# Tuning a nanobody against Anaeromyxobacter chorismate mutase

Target, chorismate mutase: MRGIRGATQIDANSVLAMEDGVAELCHAINDANGITQDEIVWAIFTVTHDLDADFPARAARVKGGWDRVPMICSREVPVPGSLPRTVRVLAHVDSGTPADARHVYLRGAKVLRPDLHK

Starting nanobody: QVQLVESGGGLVQAGGSLTLSCVASGRTDDVVTTGWFRQAPGKEREFVAAIYFKNGSKNYADSVKGRFTISRDDAKNTVYLQMNSLKPEETAVYYCAAVIGLDDDDDDGHKVYWGQGTQVTVSS

Here is the predicted structure of the unmutated complex.
Amino acid sequence: MRGIRGATQIDANSVLAMEDGVAELCHAINDANGITQDEIVWAIFTVTHDLDADFPARAARVKGGWDRVPMICSREVPVPGSLPRTVRVLAHVDSGTPADARHVYLRGAKVLRPDLHK
Amino acid sequence: QVQLVESGGGLVQAGGSLTLSCVASGRTDDVVTTGWFRQAPGKEREFVAAIYFKNGSKNYADSVKGRFTISRDDAKNTVYLQMNSLKPEETAVYYCAAVIGLDDDDDDGHKVYWGQGTQVTVSS
């Protein structure tokens, strides 16, 4: 079992932008870790306060290929100076293959972990 | 508490080059990453490049890979963005961003300090 973190930056506060960003993030997490959604026990999404047009968990279900993953959404801690328009995810994965977690930071979230290759 | 000053912007013809500089001052000990973002008219600020201070790892937006290079001079507290083969759509205000936090293997939190920006205009 392992925890996998992901983050991305959403282009605008809109349903379409949320769908595009979250779908990309979900697919990248699966690809980087060699998993399918059936190996994801649950996931928690957070959003920064400037993102209120849609739920990232809904975007993950309809566009991200995570339509059987138990998920909830929450607001991120509103610390002044936090990176704007940011979606984060913490996924709890149970796969049969022991492997190090490959965390996925996309778009503007790359500023947080430029050491991670995508 | 961290001040960032960008310089090196200006007017350049398409295909040309510019070097941007970002000088950090103040409480710089806690900076773990410095990066560049840009904001074109009518758009949100978007990621360009970043460098991780612990090991020098770099990351770029796909649109600039192979043309832009980020680098760091530790002695001068300065991060550079070399921009080559510039395109008109890269006209924007370029912002330096310093990330403060404990970002080894965990993302427990972060703050981003921004510079004032430097204008880059690429004419066709």

The target site combines a hydrophobic patch (Leu83, Val111, Leu112, Pro114) with basic residues (Arg5, Arg85, Arg88, Lys110, Arg113) and the acidic Asp115. The nanobody meets it with both its framework and its three complementarity-determining loops, CDR1 to CDR3.

All structures and binding effects here are computed, and none is measured. Residues are numbered sequentially along each chain, not by an antibody scheme. Each round makes substitutions in the best binder so far, called the reference.

## The CDR loops around the hydrophobic patch

Round 1. With Ile51Phe and Lys111Arg in place, the binder is predicted to roughly match the reference. In CDR2, Ile51 only grazes target Pro114, and phenylalanine finds no lasting contact. In CDR3, Arg111 rests against target Val79 as lysine does. Some contacts shift elsewhere, with no evident net benefit, and the starting design remains the reference.

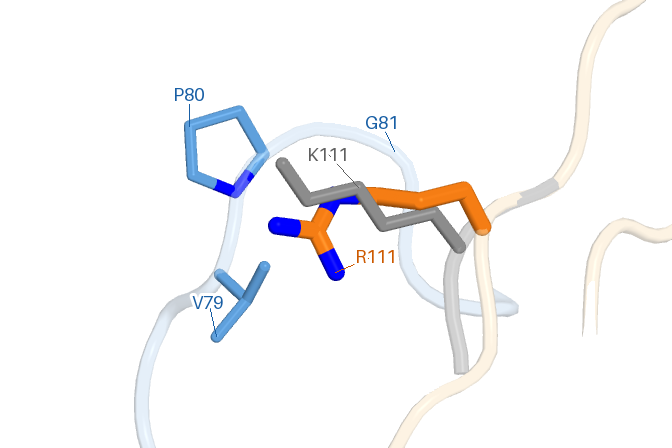
Binder Lys111Arg beside target Val79, Pro80 and Gly81, with the old side chain gray, the new one orange and target residues blue. In every panel, a dashed line is a polar contact in that particular model; a bond that most other predictions lack is treated as absent in the text.

Round 2. Asn59Leu and His110Tyr give what is predicted to be a far poorer binder than the reference. Asn59 in CDR2 hydrogen-bonds to target Lys110 and the Leu116 backbone, while His110 in CDR3 bonds to target Arg88 and the Leu83 backbone. Both replacements pack against the target but lose these bonds, suggesting that packing alone does not compensate. Neither is kept.

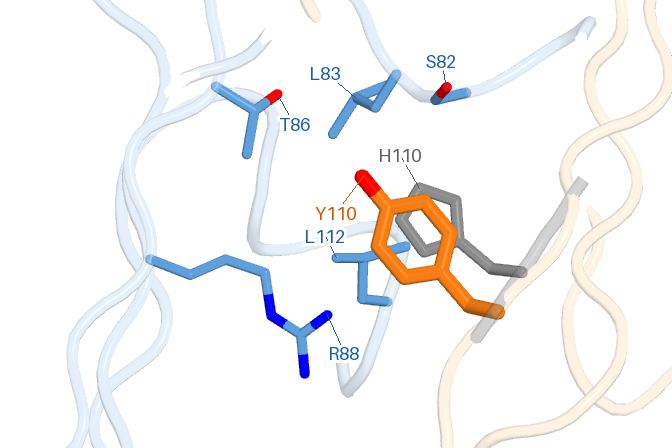
Binder His110Tyr among target Ser82, Leu83, Arg88 and Leu112.

Round 3. For predicted binding, Thr33Ile with Lys58Arg is highly detrimental. In CDR1, Ile33 keeps threonine's contacts with target Val111 and Pro114 and adds Leu112, while binder position 58 stays marginal. However, binder Asn59 loses its hydrogen bonds and binder Val99 leaves target Val111. Extra bulk at 33 may disturb the surrounding fit. The reference stands.

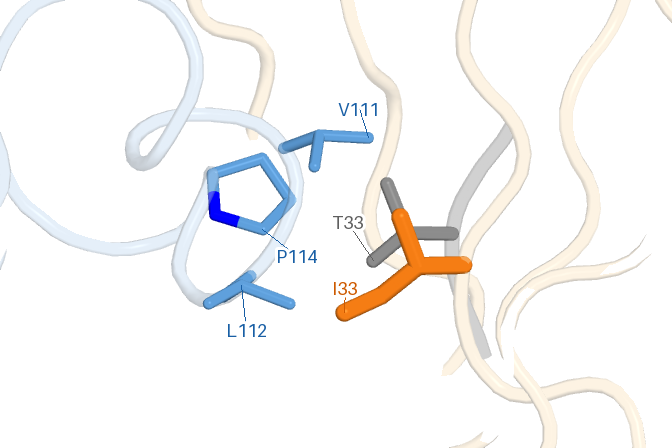
Binder Thr33Ile beside target Val111, Leu112 and Pro114.

Round 4. When evaluated together, Asp106Glu and Lys111Arg help predicted binding. The contacts do not explain why. Binder residue 106, in CDR3, only brushes target Arg5 before and after, binder residue 111 loosens its contact with target Val79, and binder His110 loses its bond to target Arg88. Lys111Arg also appears in the neutral first round, but with another partner, so neither substitution is isolated. This variant becomes the reference.

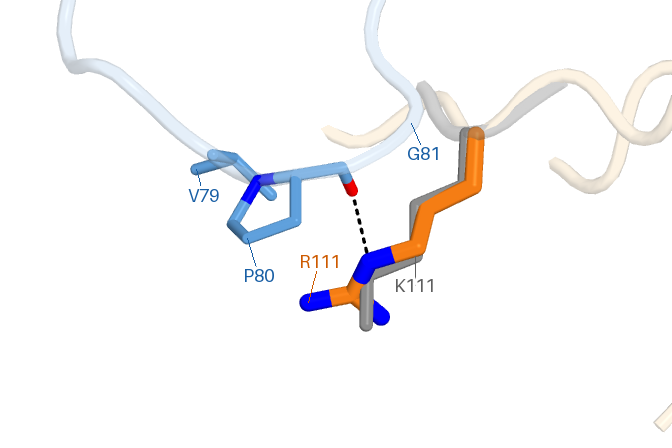
Binder Lys111Arg near target Val79, Pro80 and Gly81.

Round 5. The binder bearing Gly35Trp and Asn59Val is expected to engage the target far less tightly than the reference does. Where glycine hardly reaches the target, Trp35 in CDR1 contacts target Leu83 and Val111, but binder Thr33 loses its packing, possibly through crowding. Valine at 59 also lacks the amide that hydrogen-bonds to the target. Both are discarded.

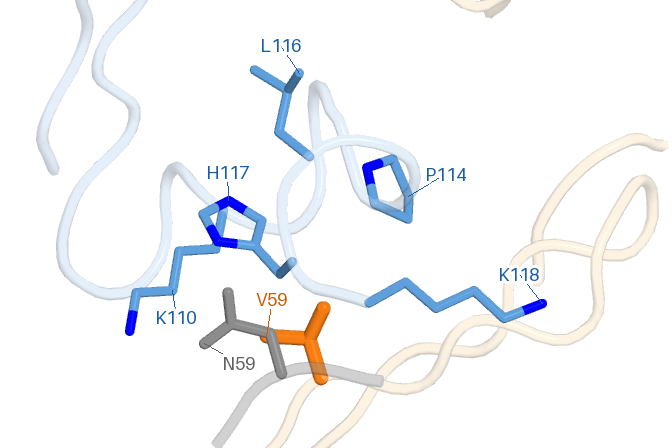
Binder Asn59Val beside target Lys110, Pro114, Leu116 and His117.

Round 6. Modelled binding after Val99Phe and Asp108Gly is much weaker. In CDR3, Phe99 extends valine's contact with target Val111 to Leu112, and Gly108 turns a glancing contact with target Arg88 into a backbone hydrogen bond. Yet the binder shifts, and its framework residues Phe37 and Phe47 lose part of their packing. The new ring may be too large, or glycine may loosen the loop. The reference is unchanged.

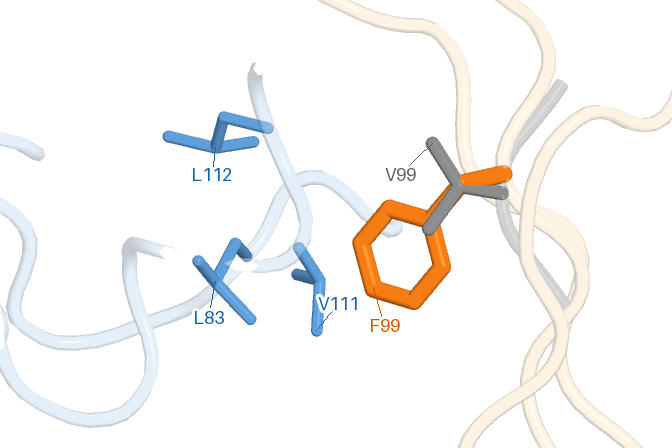
Binder Val99Phe beside target Leu83, Val111 and Leu112.

## The target loops bearing Asp115 and Gly81

Round 7. With Tyr52Arg and Val112Ile in place, the binder is predicted to outperform the reference. In CDR2, Arg52 preserves tyrosine's packing against target Pro114 and Asp115 and adds a salt bridge to Asp115, although it approaches the target's positive Arg113. In CDR3, Ile112 keeps valine's backbone bond to target Gly81 and its contact with Leu83. The salt bridge is a plausible but unisolated cause of the gain, which comes despite binder Asn59 losing its bonds to target Lys110 and His117. Both substitutions join the reference.

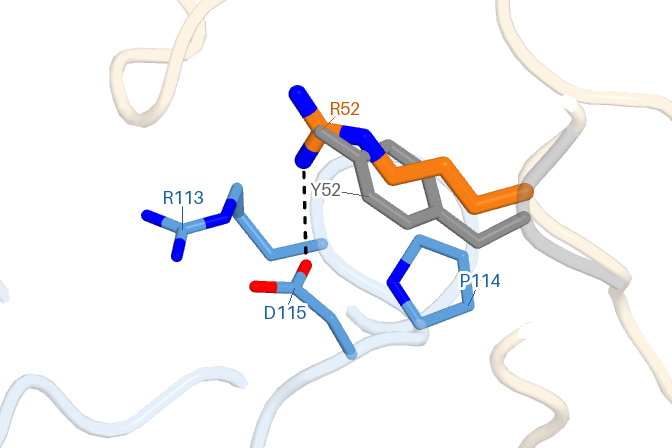
Binder Tyr52Arg beside target Arg113, Pro114 and Asp115.

Round 8. Asn55Glu and His110Trp yield a binder predicted to be poorer than the reference. Glu55 brings negative charge close to target Asp115, which asparagine only skims. Trp110 packs toward target Arg88 and Tyr105, giving up histidine's contacts with target Ser82 and Leu83, including the backbone bond. Either change could be costly, and neither is kept.

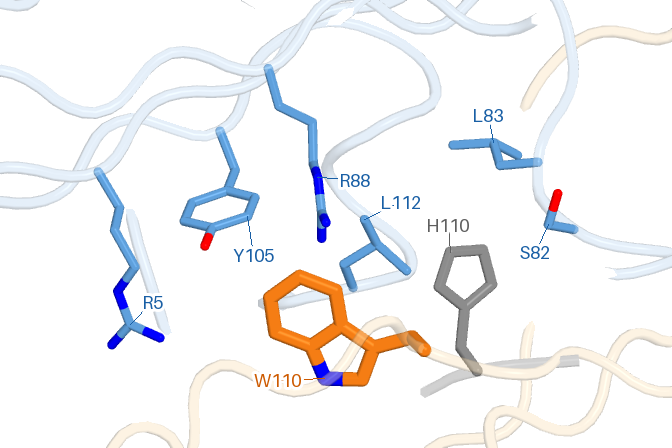
Binder His110Trp among target Leu83, Arg88, Tyr105 and Leu112.

Round 9. As far as predicted binding goes, Arg52Ser with Ile112Arg is severely detrimental. The variant cannot be placed reliably on the target, so its contacts are unknown. Serine cannot form the salt bridge to target Asp115, and arginine would presumably bring a charge against the target's hydrophobic Leu83. The pair is dropped.

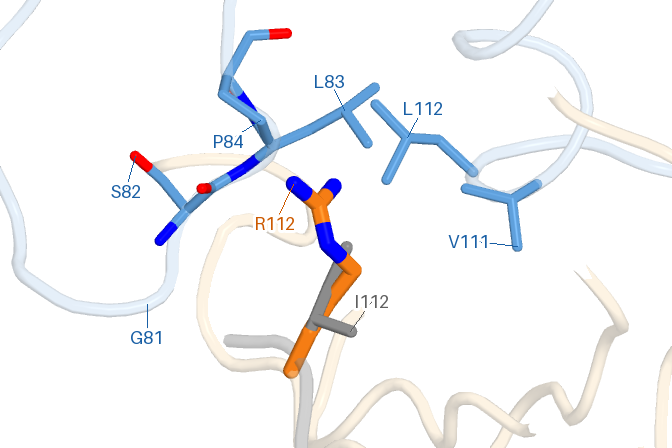
Binder Ile112Arg, overlaid on the earlier design's pose, near target Gly81, Leu83 and Val111.

## The basic residues and the Val111–Pro114 surface

Round 10. On evaluation, Asp107Pro and Arg111Gly hurt computed binding greatly. Asp107 in CDR3 forms salt bridges with target Arg5 and Arg88 and a hydrogen bond with target Tyr105, none of which proline can supply. Gly111 also gives up arginine's contact with target Val79. Lost charge pairing is a likely contributor, though both substitutions could reshape the loop. The reference stands.

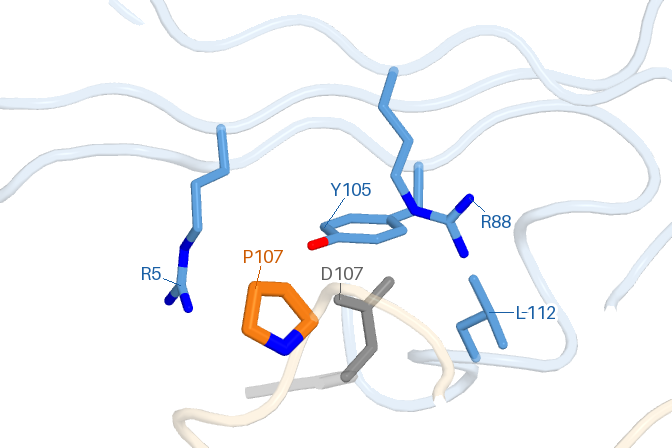
Binder Asp107Pro among target Arg5, Arg88, Tyr105 and Leu112.

Round 11. The binder bearing Thr33Tyr and Lys58Asp is predicted to hold the target far less tightly than the reference does. No trustworthy bound arrangement emerges. Tyrosine may not fit where threonine meets target Val111 and Pro114, although the charge reversal at the binder's peripheral position 58 could also matter. Neither is retained.

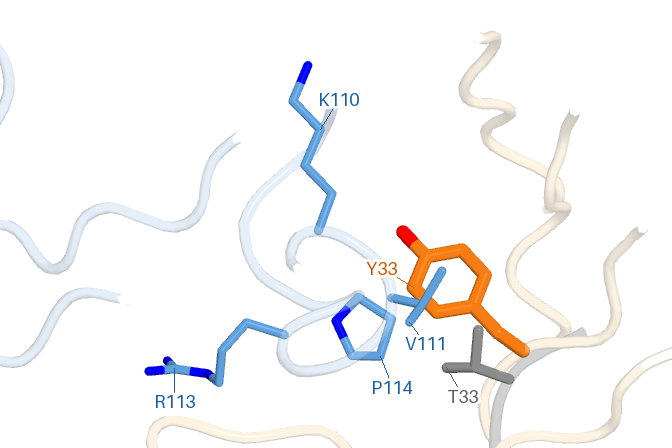
Binder Thr33Tyr near target Lys110, Val111, Arg113 and Pro114.

Round 12. Predicted binding after Val99Ala and Asp105Tyr is weaker. The shorter Ala99 scarcely reaches target Val111, and binder residue 105 loses its backbone hydrogen bond to target Arg113. Binder Asp107 also loses its salt bridge to target Arg88. Removing a negative charge near target Asp115 apparently does not offset these losses, and the pair is set aside.

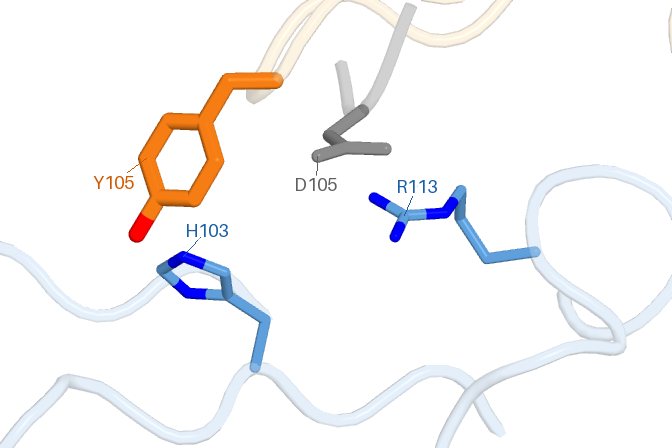
Binder Asp105Tyr near target His103 and Arg113.

Round 13. With Thr33Ala and Phe53Ser in place, the binder is expected to perform about as well as the reference. Ala33 keeps the contact with target Pro114 but not Val111, and binder position 53 has no persistent contact either way. Position 33 thus seems to tolerate shrinking better than growing. The reference does not change.

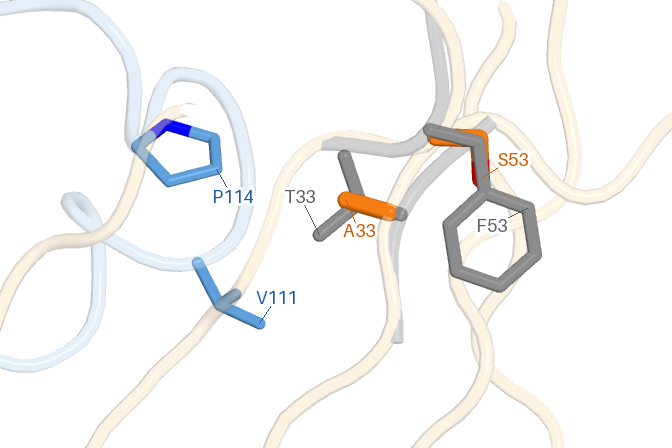
Binder Thr33Ala and Phe53Ser, with target Val111 and Pro114.

Round 14. Asn55Tyr and Asn59Tyr make a far poorer binder than the reference, according to the prediction. The complex is too uncertain to assign contacts. Tyrosine at 59 would probably forfeit asparagine's bond to the target Leu116 backbone, as leucine and valine do, but a ring at 55, near target Asp115, may contribute. Both are discarded.

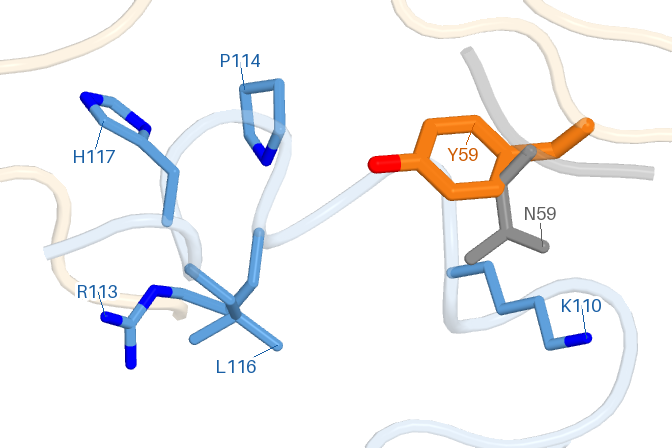
Binder Asn59Tyr near target Lys110, Pro114, Leu116 and His117.

Round 15. For modelled binding, Arg52Gly with Asp107Phe is detrimental. Gly52 loses the salt bridge to target Asp115, and Phe107 makes no stable contact where aspartate pairs with target Arg5 and Arg88. New interactions, including a salt bridge from binder Asp105 to target Arg113, may soften the loss. Neither substitution is kept.

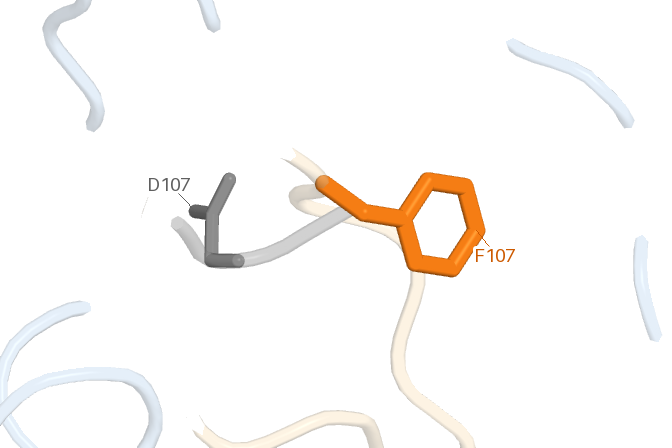
Binder Asp107Phe, with the old binder overlaid on the new pose and no target residue close enough to draw.

## The whole interface

The best design is the reference from round 7. It carries Tyr52Arg, Asp106Glu, Lys111Arg and Val112Ile and is predicted to bind better than the starting nanobody.

Final nanobody: QVQLVESGGGLVQAGGSLTLSCVASGRTDDVVTTGWFRQAPGKEREFVAAIRFKNGSKNYADSVKGRFTISRDDAKNTVYLQMNSLKPEETAVYYCAAVIGLDDDEDDGHRIYWGQGTQVTVSS

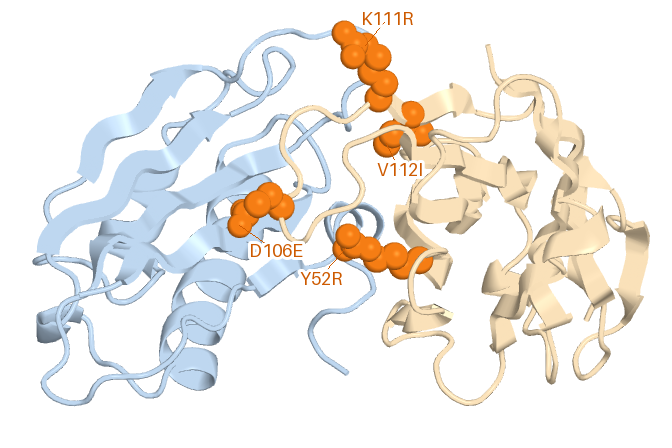
The final complex, with the target pale blue, the binder pale orange and side chains that differ from the start as orange spheres.

Because substitutions come in pairs, preferences at single positions are inferences. The predictions favor a closely fitted cover for the target's hydrophobic patch, with aromatic Phe37 and Phe47, a small residue at 33, valine at 99 and an aliphatic side chain such as isoleucine at 112. The framework contacts, including the salt bridge from binder Glu44 to target Arg85, persist in the final design but are not directly tested.

Around this core, the predictions favor complementary polar groups on the binder: arginine at 52 for target Asp115, and an acidic stretch at 106 to 108, especially Asp107, for target Arg5 and Arg88. Binder Asn59 and His110 supply hydrogen bonds to the target backbone at Leu116 and Leu83, respectively. The predictions disfavor added bulk at binder positions 33, 35 and 99, an acid at 55, a positive charge at 112, and trading those hydrogen bonds or salt bridges for hydrophobic or aromatic surface.